The starting design is a 90-residue minibinder that rests mainly through its second and third helices on a putative lumazine-binding protein from Bacteroidota. All structures and binding outcomes here come from computation, not from measurement.

Target sequence: MKNQIFVIAIVFCFTLNTYAQSSDTVEITNTINSFAKAGDNNDVQELEKYLDGNYRIVMNRLFGSNEVNIMPRNIYLEKIKTKEYGGDNRRVNIDNITINGNTACAKVVFNGTKLTFTSIIILIKNEEGLWKLVNETPIVG

Starting binder: SPADRYSTAEEIAEAVAEARRRLARVQELVAAGRDDDGRRESAAVRSILFHVFMSSFKVGPPARDRFFDQVFEIYDAVAPADEILRRQRQ

The two are predicted to dock like this:
């Protein structure tokens, strides 16, 4: 009885804390998951919905190279369209969502069939109140 | 564009072979206490890995996936030498 009451109280507190989270956290989570699914399906039209006009991938010393390379939105979308990229079935694990006004960041693990990358993703909330990815910085593993 | 460094599966395979030779040299240089040479050689290995990864997308899944496996294998293998070099710089 006492141990079950204590466990119920802990679960109840976590549930209340979850409801206190902003709807922005839910929307950011859904946006990131939909982004990954659209990329895996090579669905450029769907993928575009989740990308800000200034979206880019910043490959900051990827694999420990001494280079910083930027892949702009149009190049990424072209690679998805031609199926050079995509065609995977990634599992997505979203951690550490931090929201500061109309800016958010998340640590996201994309576990693909052959490749796992952890990205820091920055999102911005546009004038319509929609969260869009604007930056992704992947690291190996 | 880093994706354009290597144009064919043959060029990519040659780059992987060079990365392996340079990895062996990194390990020799570290063992000999030649740290600055080791750092330069490790940087060369890592540059090759990045360009192989980026170039491999265009050759398609059977060969691409084989090259990705080799990139990650070499990446993991060079990490201990890099850790030694990092500590000795301090």
């Amino acid at each position: 009885m006492k141990n079950q009451i204590f466990v119920i109280a802990i679960v109840f507190c976590f549930t209340l804390n979850t409801y206190a989270q902003s709807s922005d956290t839910v929307e950011i989570t859904n946006t990131i998951n939909s982004f990954a699914k659209a990329g895996d399906n090579n669905d450029v039209q769907e993928l575009e919905k989740y990308l800000d006009g200034n979206y880019r991938i910043v490959m900051n010393r990827l694999f420990g190279s001494n280079e910083v390379n930027i892949m702009p939105r149009n190049i990424y979308l072209e690679k998805i369209k031609t199926k050079e990229y995509g065609g995977d079935n990634r599992r997505v694990n979203i951690d550490n969502i931090t929201i500061n006004g109309n800016t958010a960041c998340a640590k996201v693990v994309f576990n693909g069939t052959k490749l796992t990358f952890t990205s820091i993703i920055i999102l911005i909330k546009n004038e319509e109140g929609l969260w869009k990815l604007v930056n992704e910085t992947p690291i190996v593993g | 564009s880093p994706a354009d460094r290597y144009s064919t599966a043959e060029e990519i395979a040659e780059a992987v072979a060079e990365a392996r030779r340079r990895l062996a040299r990194v390990q020799e240089l570290v063992a000999a206490g030649r740290d600055d040479d080791g750092r330069r050689e490790s940087a060369a290995v890592r540059s090759i890995l990045f360009h192989v990864f980026m170039s491999s997308f265009k050759v398609g899944p059977p060969a691409r996936d084989r090259f990705f496996d080799q990139v990650f294998e070499i990446y993991d293998a060079v990490a201990p030498a890099d850790e030694i070099l990092r500590r000795q710089r301090q």

The binder's Phe53, Val71, Phe72 and Tyr75 gather around Phe63, in a target loop, while Arg46 hydrogen-bonds to that residue's backbone. Binder Phe50 and His51 meet the stretch that follows, and Phe57 lies against target Glu84 and Tyr85. On the third helix, Asp69 forms a salt bridge with target Lys114. Each round makes one mutation in the current lead, the best binder so far, and is judged against it.

Should Tyr75 to Asp go into an affinity-matured design? Yes; it is predicted to boost binding greatly. Tyrosine touches target Phe63 and Val140, while aspartate keeps only Phe63. However, binder Arg46 and Leu49 now also lie against Phe63, and Phe53 reaches Val140, so removing the bulky ring may let the second helix settle closer. This variant becomes the current lead.

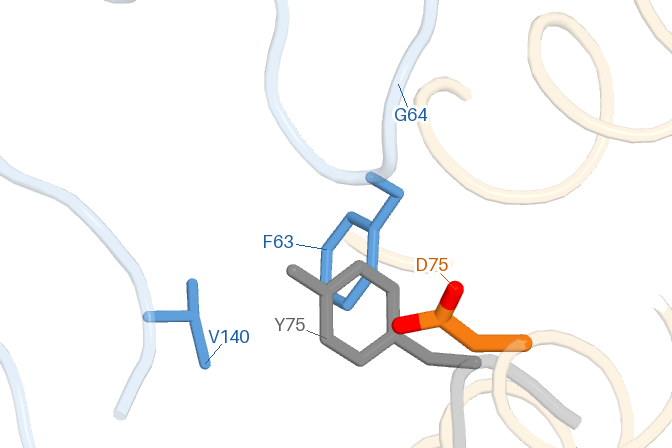
Tyr75 to Asp beside target Phe63, Gly64 and Val140, with the old side chain gray, the new one orange and the target's residues blue. Each close-up shows one of several predicted models, with close polar atoms joined by dashes; a bond that most other predictions lack is treated as absent in the text.

Would Phe53 to Val be considered an affinity-maturing change? No, it sharply erodes predicted affinity. The ring nestles among target Phe63, Leu115, Phe117 and Val140, and with valine no reliable bound arrangement emerges. A short, branched side chain probably cannot fill this hydrophobic patch.

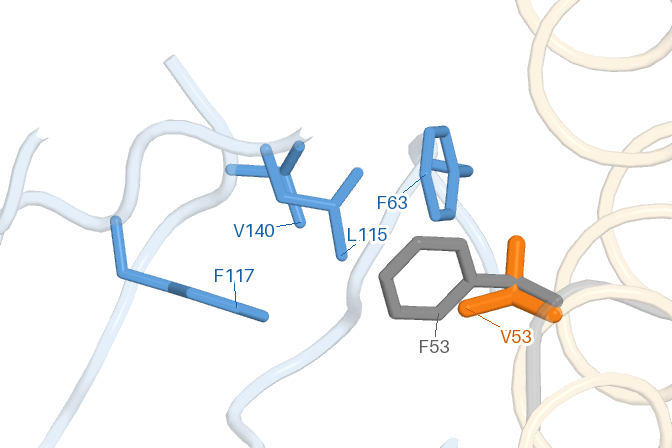
Phe53 to Val, overlaid on the earlier design's pose, with target Phe63, Leu115, Phe117 and Val140.

Is the Phe53 to Leu variant expected to keep, gain or lose binding? It is likely to lose a great deal. Leucine is longer than valine, yet the docking is again uncertain. Hydrophobicity alone seems insufficient here, and the target's Phe63 and Phe117 may favor a broad aromatic partner.

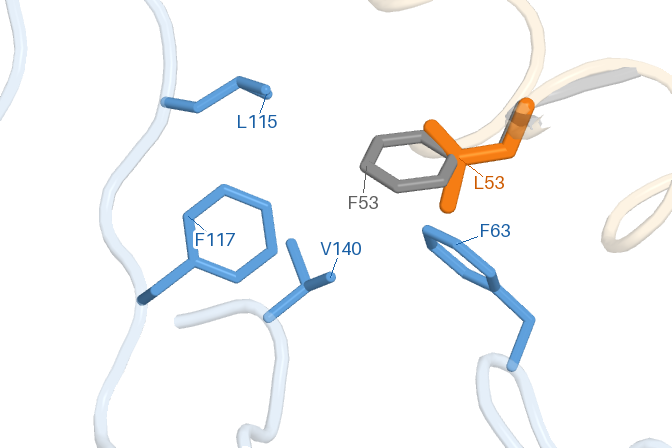
Phe53 to Leu, overlaid on the earlier design's pose, with target Phe63, Leu115, Phe117 and Val140.

What would you expect Phe57 to Met to do to the strength of binding? It is predicted to weaken it severely. In the current lead, the ring spans target Glu84, Tyr85 and Leu115, whereas the methionine variant finds no convincing placement. A flexible chain may be a poor substitute for a flat, rigid surface.

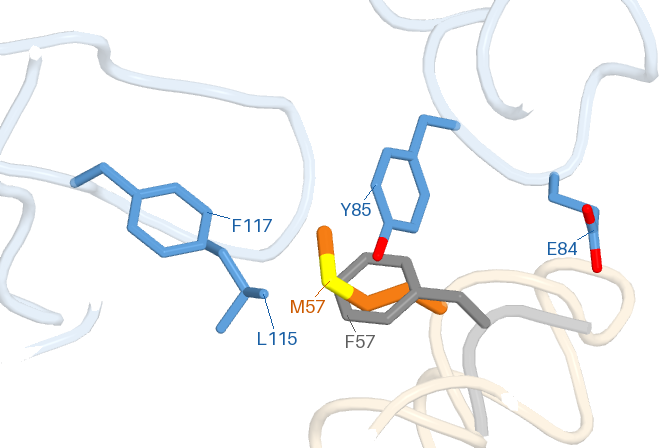
Phe57 to Met, with target Glu84, Tyr85, Leu115 and Phe117.

With Phe50 to Ala, does the binder become less sticky? No, it is modelled as about equally sticky. Phenylalanine covers target Leu62, Ser65, Glu67 and Asn69, while alanine only grazes the loop. Elsewhere, binder Met54 reaches target Leu62 and Asp4 pairs with target Lys79, though it also nears the like-charged Glu84, and Arg46 loses its packing against Phe63. Either these shifts compensate or the ring contributes little. The mutation is not kept.

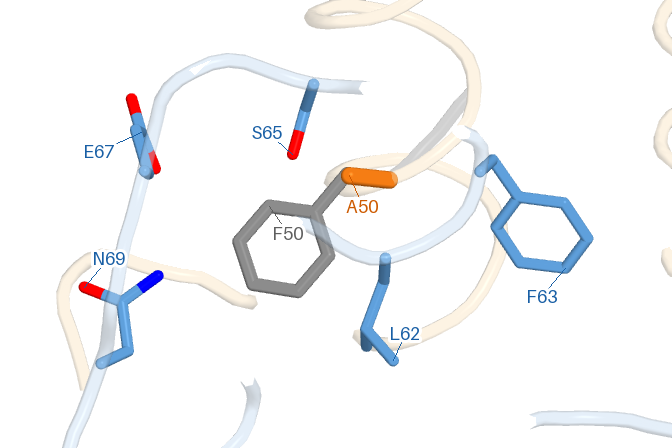
Phe50 to Ala, with target Leu62, Phe63, Ser65, Glu67 and Asn69.

Is the effect of Leu49 to Ser on affinity positive, negative or null? Strongly negative, in the prediction. Leucine leans on target Phe63, and with serine the complex cannot be placed with any certainty. A small polar group presumably leaves that ring poorly covered.

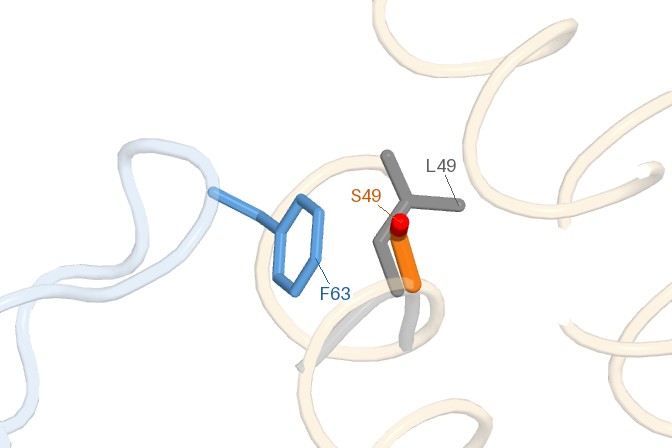
Leu49 to Ser, overlaid on the earlier design's pose, with target Phe63.

Should Phe50 to Met be taken into affinity maturation? It is optional; predicted binding seems unaffected. Methionine retains target Ser65 and Glu67 but gives up Leu62 and Asn69. As with alanine, the ring appears dispensable, and the current lead stands.

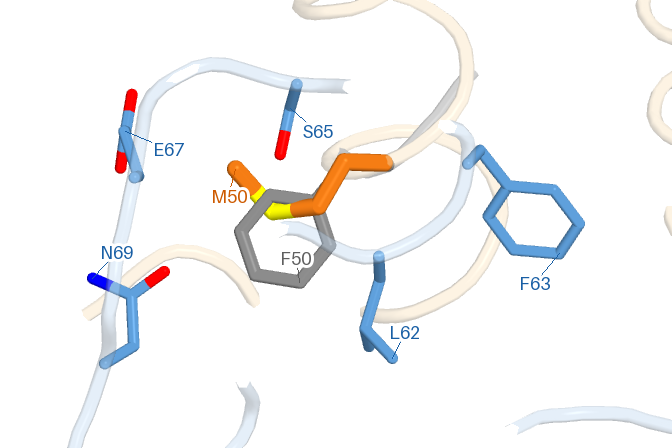
Phe50 to Met, with target Leu62, Phe63, Ser65, Glu67 and Asn69.

Would Ala3 to Pro count as an affinity-maturing change? Yes, it improves computed affinity. Alanine only brushes target Lys79 and Glu84, while proline takes over from binder Pro2 against target Asn69. Binder Asp4 gains a salt bridge to Lys79, despite lying near Glu84, and Ser47 hydrogen-bonds to target Glu67. Proline restricts the backbone and may hold this terminal loop in a useful position. The variant becomes the current lead.

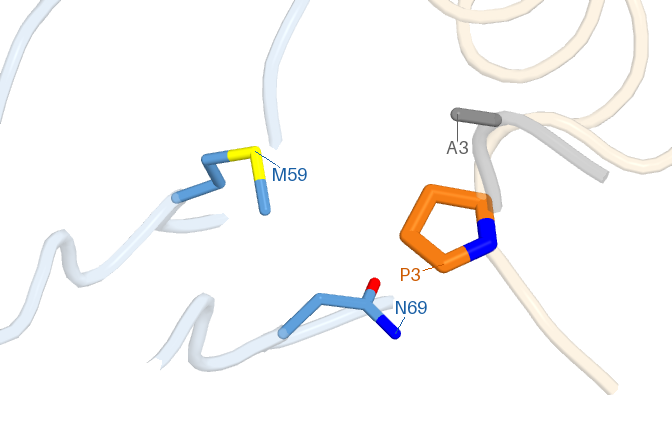
Ala3 to Pro, with the old binder overlaid on the new pose, near target Met59 and Asn69.

Is the Ala63 to Glu variant expected to keep, gain or lose binding? It is likely to keep it. Neither residue makes lasting contact with the target from this spot on the binder's third helix, so the added charge probably has little to act on. The mutation is set aside.

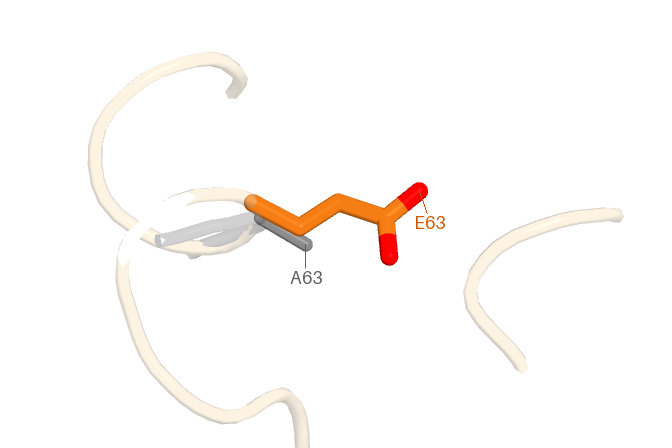
Ala63 to Glu, with no target residue near enough to show.

What would you expect Gly60 to Pro to do to binding, if anything? Probably nothing, according to the model. This binder loop position has no stable target contact before or after. The hydrogen bond from Ser47 to target Glu67 disappears, suggesting that it matters little. The current lead is unchanged.

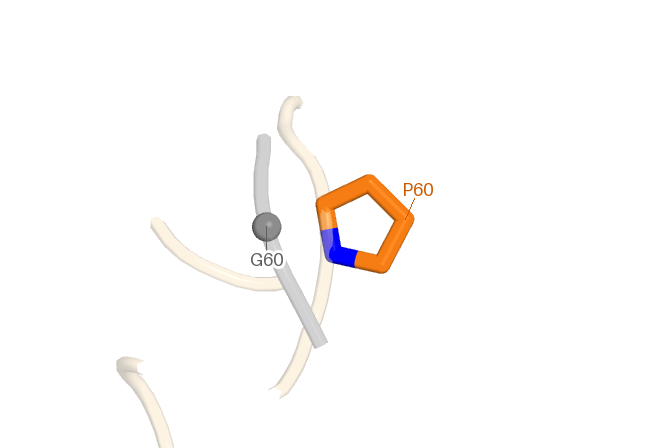
Gly60 to Pro, with no target residue within drawing range.

With Phe50 to Asn, does the binder become less sticky? No, it is predicted to become stickier. Asparagine gives up target Leu62, stays against Ser65 and hydrogen-bonds to Glu67 and Asn69, which the ring merely touched. Binder His51 also adds packing against Glu67. An amide can both donate and accept hydrogen bonds, which may explain a gain that alanine and methionine did not give on the earlier lead. This is the new current lead.

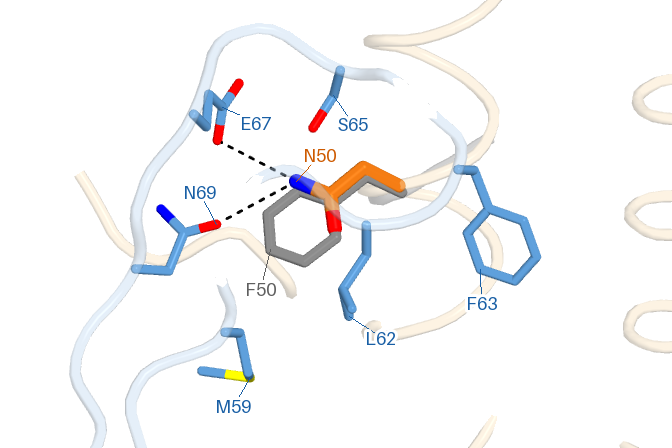
Phe50 to Asn, with target Met59, Leu62, Phe63, Ser65, Glu67 and Asn69.

Is the effect of Leu49 to Ala positive, negative or null? Negative, for computed affinity. Alanine scarcely reaches target Phe63, and neighboring Asn50 loses its hydrogen bond to target Asn69. Together with the serine result, this suggests that position 49 needs nonpolar bulk.

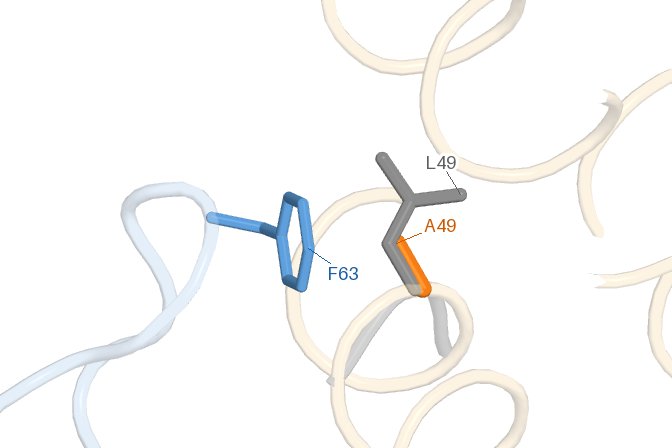
Leu49 to Ala, with target Phe63.

Should Phe57 to Glu go forward in affinity maturation? No; it seems to undermine predicted binding. Glutamate keeps target Tyr85 but loses Glu84 and Leu115. A negative charge near Glu84 may be unwelcome, although the loss with neutral methionine points to the missing ring as well.

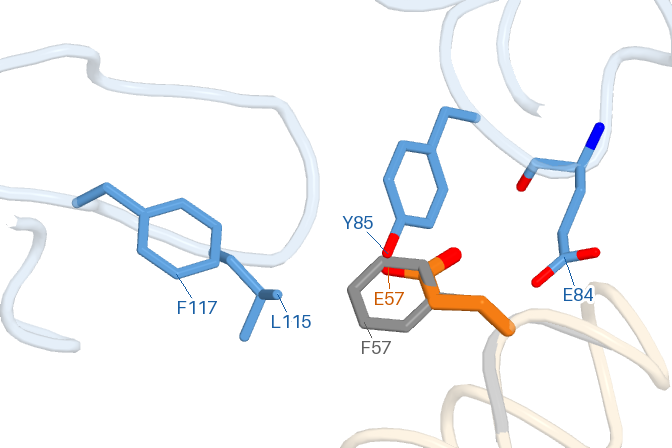
Phe57 to Glu, with target Glu84, Tyr85, Leu115 and Phe117.

Would Arg5 to Glu be considered an affinity-maturing change? No, modelled affinity stays flat. Arginine only skims target Glu67, and glutamate makes no persistent contact. Even a charge reversal seems tolerated at this fringe, and the current lead stays.

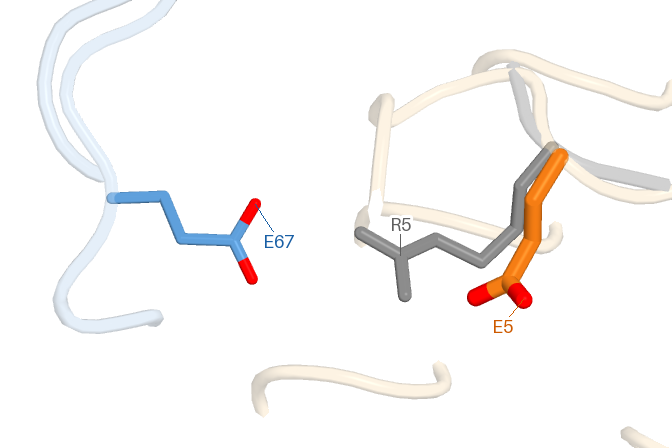
Arg5 to Glu, with target Glu67.

Is the Phe57 to Leu variant expected to keep, gain or lose binding? It is likely to lose some. Like glutamate, leucine retains only target Tyr85. Binder Lys58 picks up target Glu84, but Asp75 slips off target Phe63. Since charged and nonpolar replacements all fall short, the ring's size and shape are probably what count.

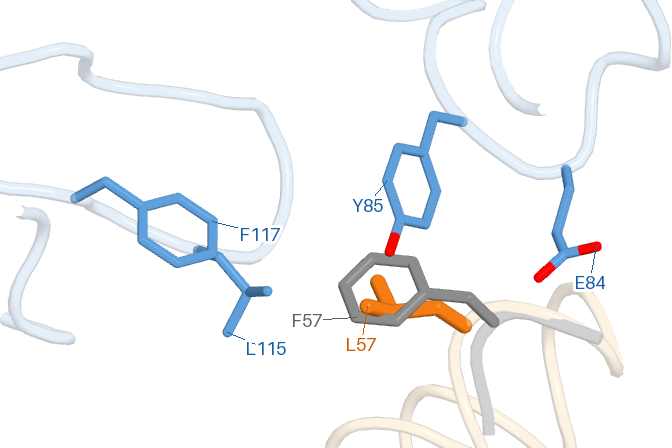
Phe57 to Leu, with target Glu84, Tyr85, Leu115 and Phe117.

What would you expect Met54 to Leu to do to the strength of binding? Probably nothing, as modelled. Both side chains rest against target Met59, so a similarly sized hydrophobic group appears to serve equally well. Methionine is retained.

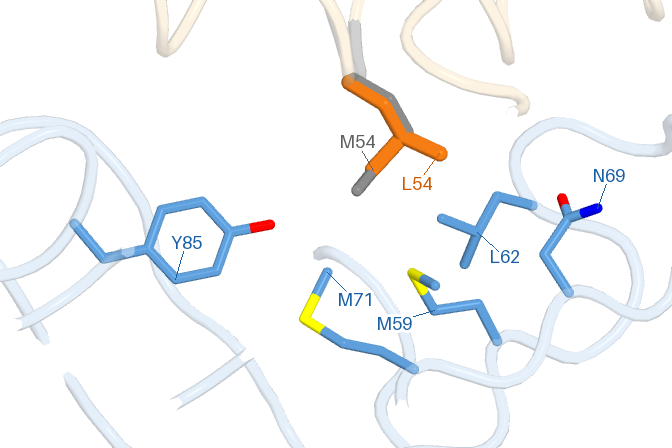
Met54 to Leu, with target Met59, Leu62, Asn69, Met71 and Tyr85.

With Arg46 to Tyr, does the binder become less sticky? Yes, it is predicted to be far less sticky. Tyrosine lies against target Phe63 and Gly64 but lacks arginine's hydrogen bond to the Phe63 backbone. Binder Leu49 also loses Phe63, and Asn50 loses its bond to target Asn69, although Met54 gains target Leu62. Arginine's long, hydrogen-donating side chain may hold the target loop in place for its neighbors.

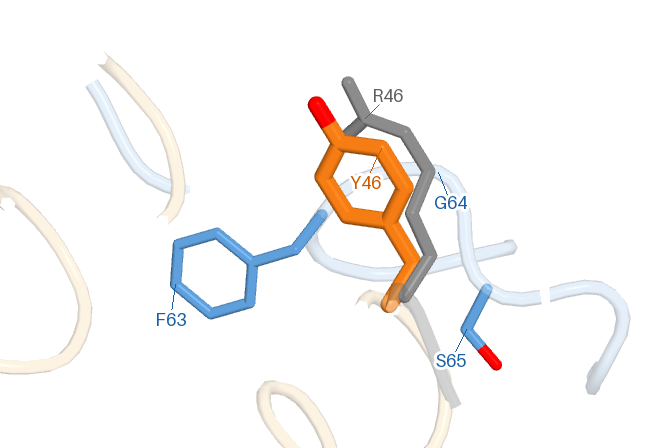
Arg46 to Tyr, with target Phe63, Gly64 and Ser65.

The best design overall carries Tyr75 to Asp, Ala3 to Pro and Phe50 to Asn. It is predicted to bind far better than the start, with a confidently modelled interface.

Final binder: SPPDRYSTAEEIAEAVAEARRRLARVQELVAAGRDDDGRRESAAVRSILNHVFMSSFKVGPPARDRFFDQVFEIDDAVAPADEILRRQRQ

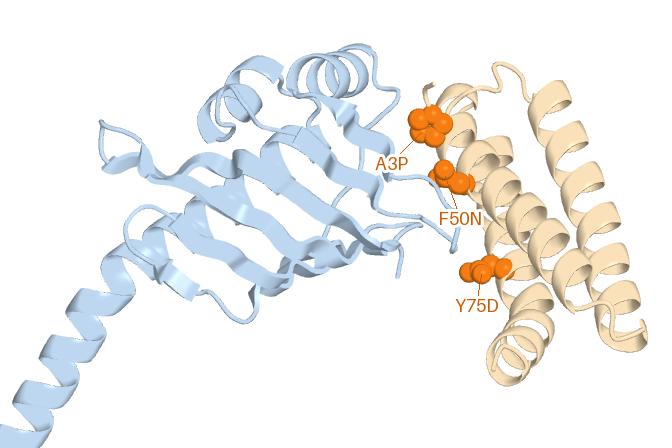
The final complex, with the target pale blue, the binder pale orange and the side chains that differ from the start as orange spheres.

The predictions favor a binder that encloses target Phe63 and covers the neighboring Leu115, Phe117 and Val140. That calls for phenylalanine at binder position 53, a sizeable nonpolar residue such as leucine at 49, arginine at 46 to reach the loop backbone, and the smaller aspartate over tyrosine at 75. Phenylalanine is also preferred at 57, against target Tyr85 and Leu115. Binder Phe68, Val71, Phe72 and the Asp69 salt bridge to target Lys114 remain in the interface, but their importance is untested.

Along the polar edge formed by target Glu67 and Asn69, the predictions favor asparagine at binder position 50 and proline at 3. Position 54 accepts methionine or leucine, and 5, 60 and 63 tolerate the changes tried. The changes they disfavor are removing the ring at 53 or 57, shrinking Leu49, and trading Arg46's backbone hydrogen bond for aromatic packing.